Designing a minibinder against a DUF503 protein

The target is a DUF503 domain-containing protein from an Omnitrophica bacterium. Its binding site runs across beta strands and neighbouring loops, mixing nonpolar side chains with acidic ones.

Target sequence: MWIGYLEIDLHVPDSGSLKSKRAVLKSIKDRVRSRYNVTVAEFGGEDKWQGSSLALVTVSSDKRMVNSMLDKIVDWFNGLKDVYVLDYRIDFLNE

Starting binder, 72 residues: GLNFLEKKLLKILIMRARKYLKAGDEKRSMRYINLIRDNFPPVYKIAYDAVGPPDSPEKMAQILDKLAELVQ

The predicted pose of the binder on its target:
């Protein structure tokens, strides 16, 4: 069993309020969960009105499939019109 | 309880928190501990109640050990 981990840093432009930022991030989390077999957690505690980070996990028996899935997820984030990808990090765990 | 993917995410977050703690990077370690607290509140509460607040490297290690025990 291979676990793929993606940590991704996002910039949320035009989030003049915490409520608007929360709505954008909730939509993104819902959409990525709907499209991919992932679980998603959101980093908090920085009072950043326009920035956020997400941690995602997916699994497969085949490491190449996990790597391909994470690459597709990153491409999906880069295609979003309501945020910018600032950076990301990928890691793998064999269990 | 936690579903399958949530357990795997929790395991990786514990590992990353331990990595930074071992390296002496308490701020980054705490970032992952806080992520666990905010996204897995029931599991975190069990560990917090058993260990106390993670306000030192020793307490941070103890809370991560308890979390690892709970997630198996």
């Amino acid at each position: 069993m291979w676990i793929g981990y993606l940590e991704i840093d996002l910039h949320v432009p035009d989030s003049g309020s915490l409520k608007s930022k929360r709505a954008v991030l909730k939509s993104i989390k819902d959409r990525v969960r709907s499209r991919y077999n992932v679980t998603v957690a959101e980093f908090g505690g920085e009072d950043k009105w326009q920035g956020s980070s997400l941690a995602l996990v997916t699994v497969s028996s085949d490491k190449r499939m996990v790597n391909s899935m994470l690459d597709k997820i990153v491409d999906w984030f880069n295609g979003l019109k309501d945020v910018y990808v600032l950076d990301y990090r990928i890691d793998f765990l064999n269990e | 309880g936690l579903n399958f993917l949530e357990k795997k995410l929790l395991k990786i977050l514990i590992m990353r928190a331990r990595k930074y703690l071992k390296a002496g990077d308490e701020k980054r370690s705490m970032r992952y501990i806080n992520l666990i607290r905010d996204n897995f509140p029931p599991v975190y509460k069990i560990a917090y109640d058993a260990v106390g607040p993670p306000d030192s490297p020793e307490k941070m290690a103890q809370i991560l050990d308890k979390l690892a025990e709970l997630v198996q």

The binder's first helix sets Phe4, Leu5 and Leu9 against the strands, while its Lys8, Lys11 and Arg16 pair with target acids. Its second helix lies over target Ala41 to Phe43. Nothing here is measured in a lab: every structure and outcome is a computer prediction. Each round mutates the working design, meaning the best so far, which stays unchanged unless a variant beats it.

1. With E6F and L13F, is binding tightened or loosened? Prediction: greatly loosened. In the first helix, Glu6 grazes target Thr39 and Leu13 rests on target Tyr5. With two phenylalanines, the binder cannot be placed reliably, perhaps because the rings are too bulky here.

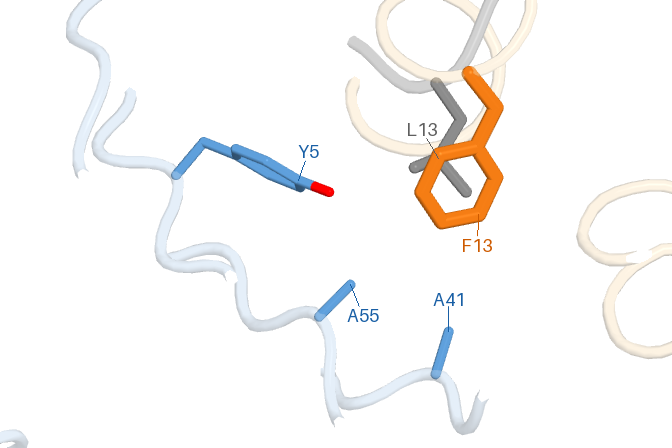
L13F near target Tyr5, Ala41 and Ala55, with the old side chain gray, the new orange and target residues blue. Each close-up shows one of several predicted models, with close polar atoms joined by dashes; the discussion ignores those that don't recur across predictions.

2. Which binds more strongly, the R16H and L35F variant or the working design? Prediction: the working design, by far. His16 keeps a hydrogen bond to target Asp91 but gives up arginine's salt bridges to Glu7 and Asp91, a plausible cost. On the second helix, Phe35 keeps leucine's contacts and adds target Ala55.

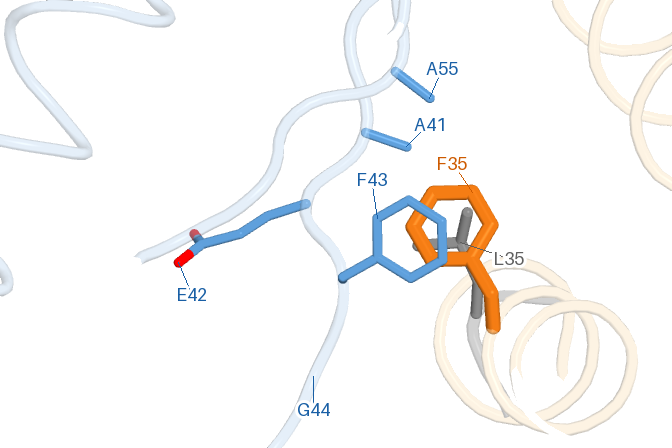
L35F beside target Ala41, Phe43 and Ala55.

3. Does the binder gain or lose affinity with E6Y and L9I? Prediction: it loses a great deal, and its position becomes uncertain. Binder Glu6 is peripheral, but Leu9 nestles against target Tyr5, Thr39 and Val57, where isoleucine's branch near the backbone may fit poorly.

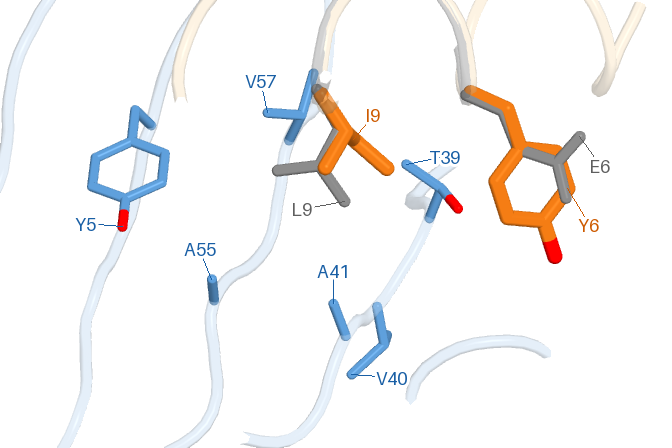
L9I and E6Y overlaid on the earlier pose, near target Tyr5, Thr39 and Val57.

4. Do I12W and R31L leave binding better or worse? Prediction: far worse, with no dependable docking. Tryptophan may crowd target Tyr5, which binder Ile12 touches. Leucine cannot reproduce the second-helix arginine's salt bridge to target Glu7 or hydrogen bond to Ser53.

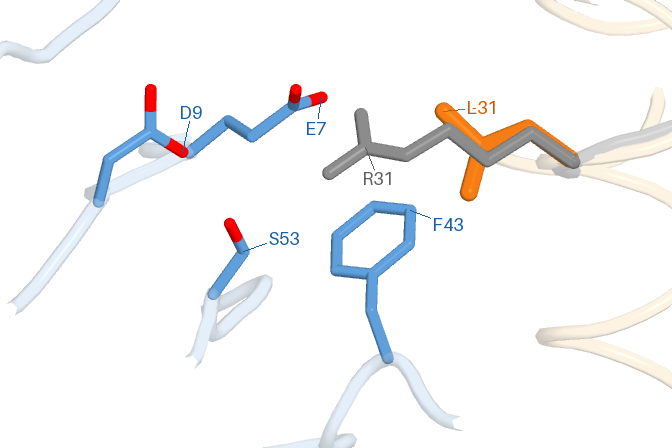
R31L overlaid on the earlier pose, near target Glu7, Phe43 and Ser53.

5. With L9Q and D38R, does binding tighten or loosen? Prediction: it loosens sharply, leaving no clear binding arrangement. Binder Asp38 only brushes target Gly44, so the likelier problem is a polar glutamine facing target Tyr5 and Val57.

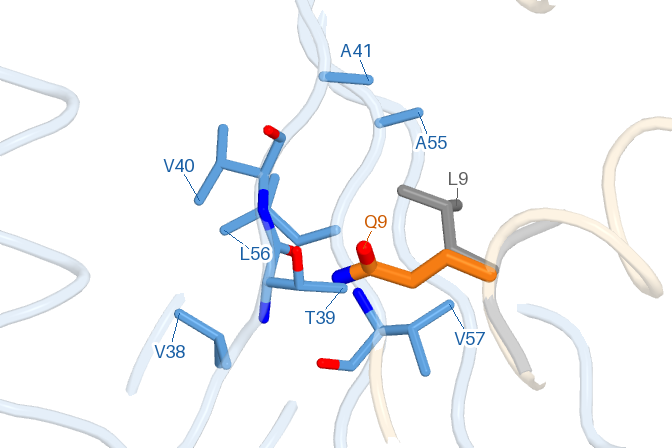
L9Q overlaid on the earlier pose, near target Thr39, Ala41 and Val57.

6. How does the N3T and P53A variant rank against the working design? Prediction: the variant appears stronger, and both mutations carry forward. Both lie in binder loops and make no lasting target contact before or after, so the contacts do not explain the gain.

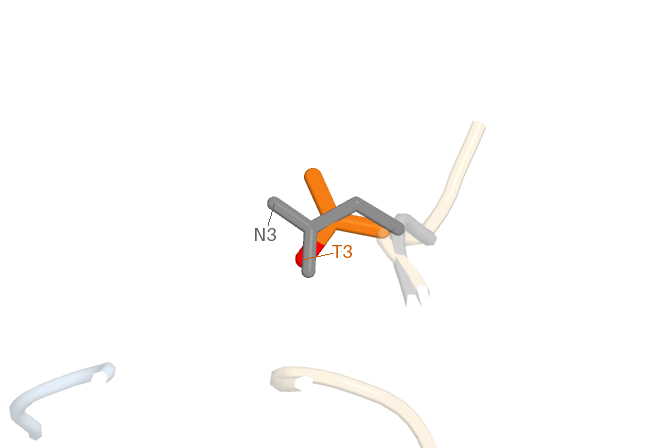
N3T, with no target residue close enough to draw.

7. Is affinity gained or lost with L5Y and D38P? Prediction: much is lost, and no trustworthy complex emerges. Binder Leu5 sits among target Asn37, Val38, Thr39, Thr58 and Val59, where tyrosine may be too large. Proline could also distort the second helix near target Gly44.

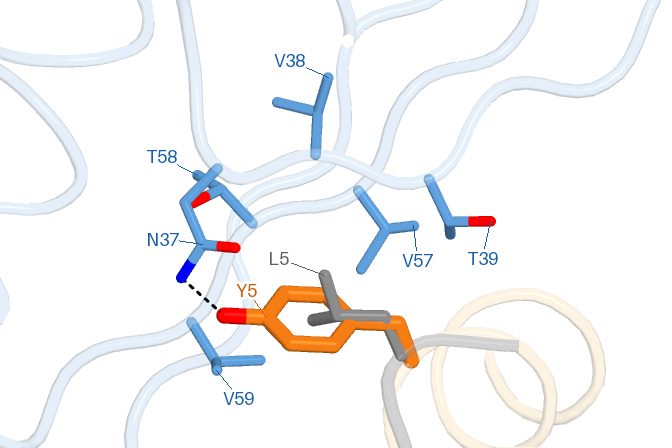
L5Y beside target Asn37, Thr39 and Val59.

8. Is binding better or worse with F4L and K8R? Prediction: much worse. Arg8 preserves lysine's contact with target Ile3 and salt bridge to Glu95. Leu4, however, loses the ring's contacts with target Met1 and Val59, suggesting that phenylalanine's reach matters.

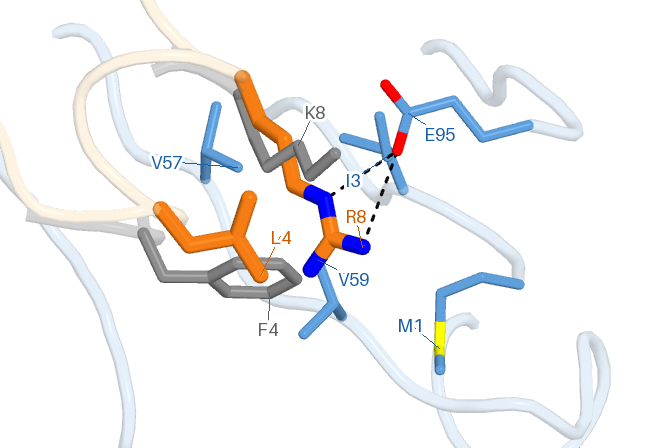
K8R and F4L near target Met1, Val59 and Glu95.

9. Do R18Q and L35V tighten or loosen binding? Prediction: they tighten it, and both join the working design. Binder position 18 stays off the interface. Val35 keeps target Phe43 but releases Ala41 and Glu42, while binder Leu9 gains target Val40 and Ala41, and binder Leu13 leaves target Tyr5. The smaller valine may let the first helix settle differently.

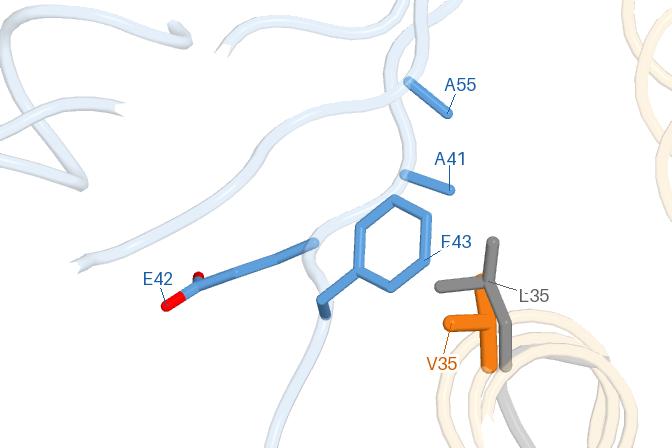
L35V beside target Ala41, Glu42 and Phe43.

10. Which binds more strongly, the working design or its K8E and L9V variant? Prediction: the working design, by a wide margin. Glu8 turns a salt bridge with target Glu95 into a meeting of like charges. The shorter Val9 retains target Thr39 and Val57 but loses Tyr5, Val40, Ala41 and Ala55. Both changes probably hurt.

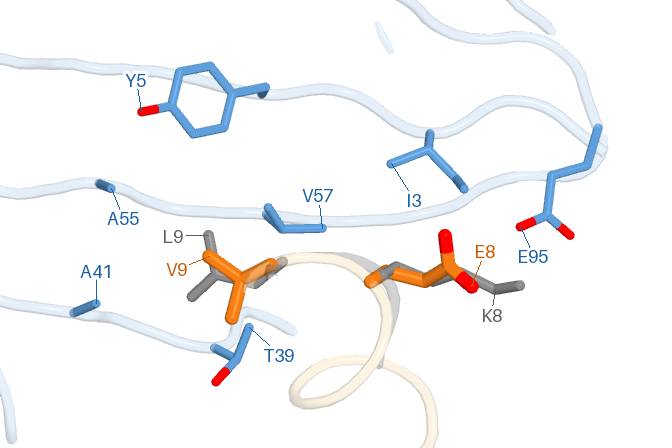
L9V and K8E near target Tyr5, Val57 and Glu95.

11. Does the K11P and I12V variant gain or lose affinity? Prediction: it loses heavily. Pro11 gives up lysine's contact with target Leu93 and salt bridge to Glu95, and may kink the first helix. Val12 looks milder, keeping target Tyr5 and adding Leu93.

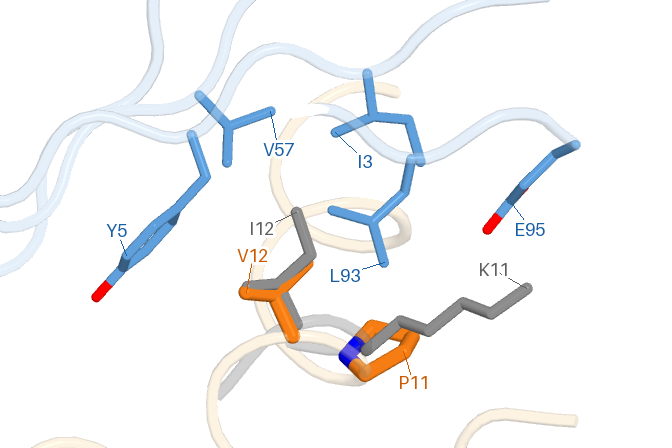
I12V and K11P near target Tyr5, Leu93 and Glu95.

12. With L5E and K8F, does the binder grip the target better or worse? Prediction: far worse. Of leucine's target partners, Glu5 keeps only Val59, probably because burying a charge is costly. Phe8 still touches target Ile3 and Glu95 but cannot form the salt bridge.

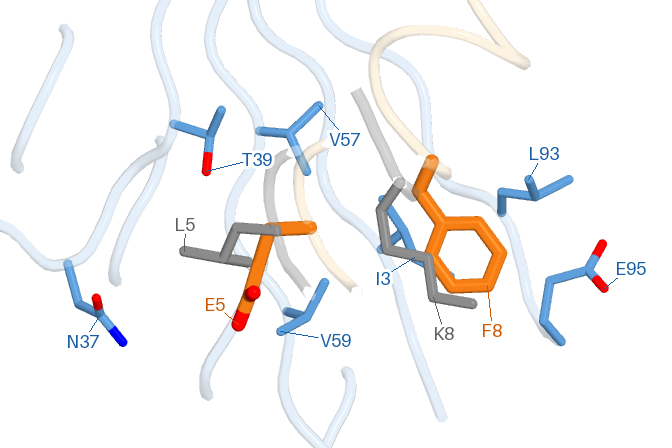
L5E and K8F near target Ile3, Val59 and Glu95.

13. With I12V and P57D, is binding tighter or looser? Prediction: tighter, and both mutations are kept. Val12 touches target Tyr5 as isoleucine does, and binder position 57, in the fourth helix, remains outside the interface. The contacts leave the gain unexplained, though it points to proline as the trouble in round 11.

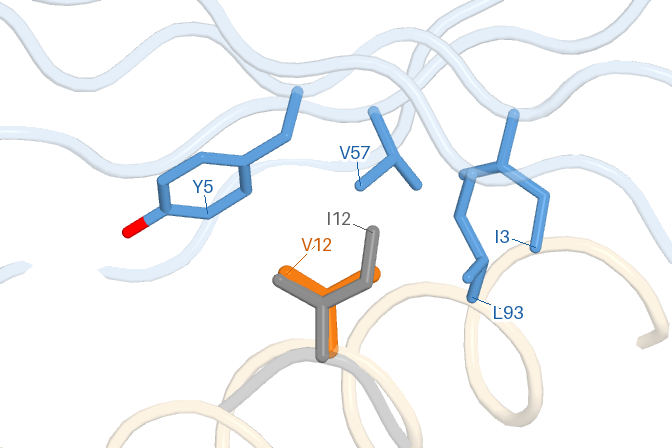
I12V beside target Ile3, Tyr5 and Leu93.

14. How does the V12I and V35A variant compare with the working design? Prediction: the working design binds more strongly. The two positions still touch target Tyr5 and Phe43 respectively, but binder Lys11 loses target Leu93 and its salt bridge to Glu95. The cost may therefore be indirect.

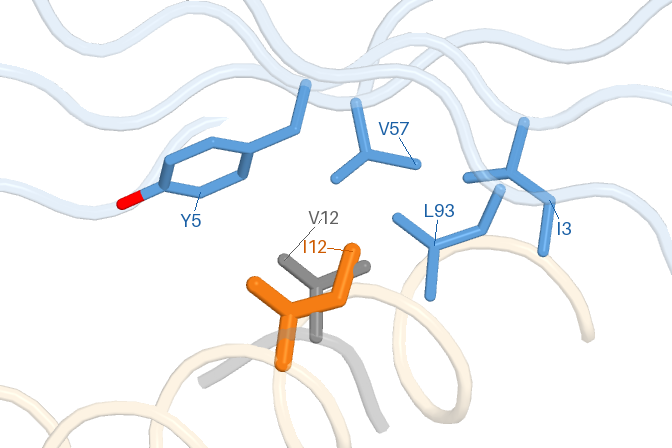
V12I beside target Ile3, Tyr5 and Leu93.

15. Do R31G and N39F raise or lower affinity? Prediction: they lower it greatly. Gly31 loses the hydrogen bond to target Ser53 and scarcely reaches Phe43. Phe39 trades asparagine's hydrogen bond to the target Glu42 backbone for wider packing, and the binder shifts. The ring may compete for the patch that binder Leu9 occupies.

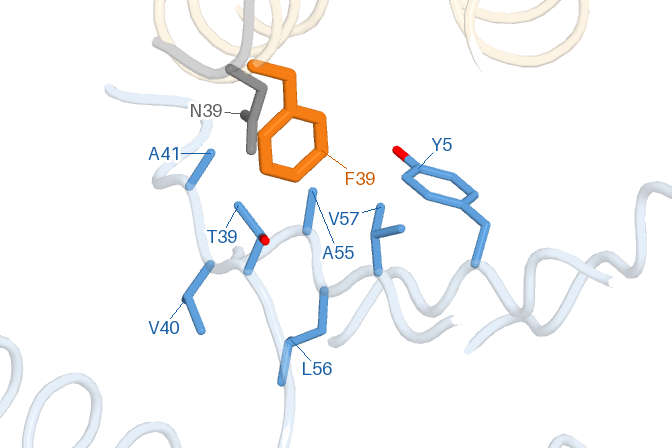
N39F near target Thr39, Ala41 and Val57, with the old binder overlaid on the new pose.

16. Does the binder hold better or worse with L5N and R31V? Prediction: much worse. Asn5 forms a hydrogen bond to target Asn37, apparently a poor exchange for leucine's broad packing. Val31 keeps target Phe43 but loses the hydrogen bond to Ser53.

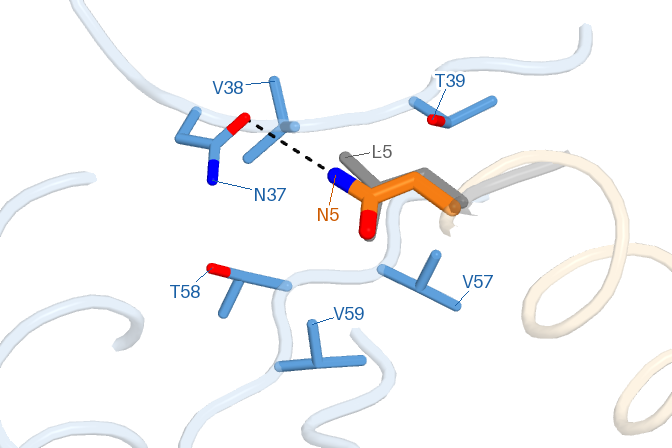
L5N beside target Asn37, Thr39 and Val59.

17. Is binding tightened or loosened by L5S and N39H? Prediction: greatly loosened. Small, polar Ser5 only skims the surface leucine covers, and His39 keeps target Ala41 without the backbone hydrogen bond to Glu42. Binder Leu9 also loses contacts, suggesting that the disruption spreads.

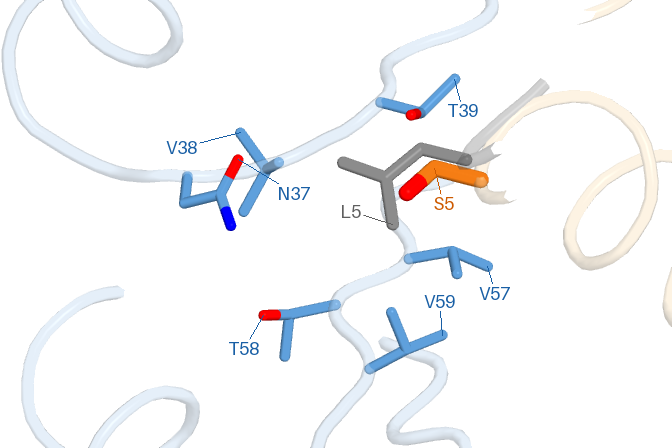
L5S beside target Thr39, Val57 and Val59.

18. Which is stronger, the L9I and N39V variant or the working design? Prediction: the working design, by far, as the variant finds no convincing placement. Isoleucine may disturb leucine's fit around target Tyr5 and Val57, and valine's side chain cannot hydrogen-bond to the target Glu42 backbone.

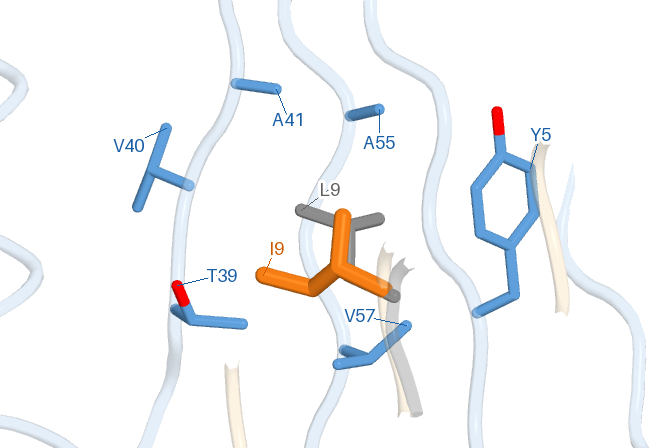
L9I overlaid on the earlier pose, near target Tyr5, Ala41 and Val57.

The best design comes from round 13 and carries N3T, I12V, R18Q, L35V, P53A and P57D. It is predicted to bind far better than the start, with a confidently modelled interface.

Final sequence: GLTFLEKKLLKVLIMRAQKYLKAGDEKRSMRYINVIRDNFPPVYKIAYDAVGAPDSDEKMAQILDKLAELVQ

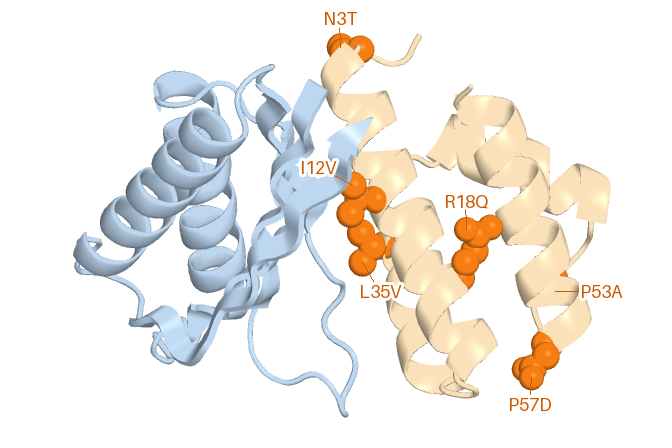
The final complex, with the target pale blue, the binder pale orange and side chains that differ from the start as orange spheres.

Because the mutations come in pairs, lessons about single positions are inferences. The predictions favor a nonpolar core on the binder's first helix: Phe4 over target Met1 and Val59, Leu5 by target Thr39 and Val59, and Leu9 among target Tyr5, Ala41 and Val57. Every variant replacing either leucine fares far worse, even with isoleucine at position 9.

Around that core, they favor positive side chains facing acids, with binder Lys8 and Lys11 at target Glu95 and binder Arg16 at target Glu7 and Asp91. On the second helix, Arg31, the untested Tyr32 and Asn39 supply hydrogen bonds to target Ser53, Glu7 and the Glu42 backbone respectively. Compact valines suit binder positions 12 and 35. The predictions argue against adding aromatic bulk to the binding face, putting polar residues at the core leucines, placing an acid opposite target Glu95, or introducing proline into either contacting helix.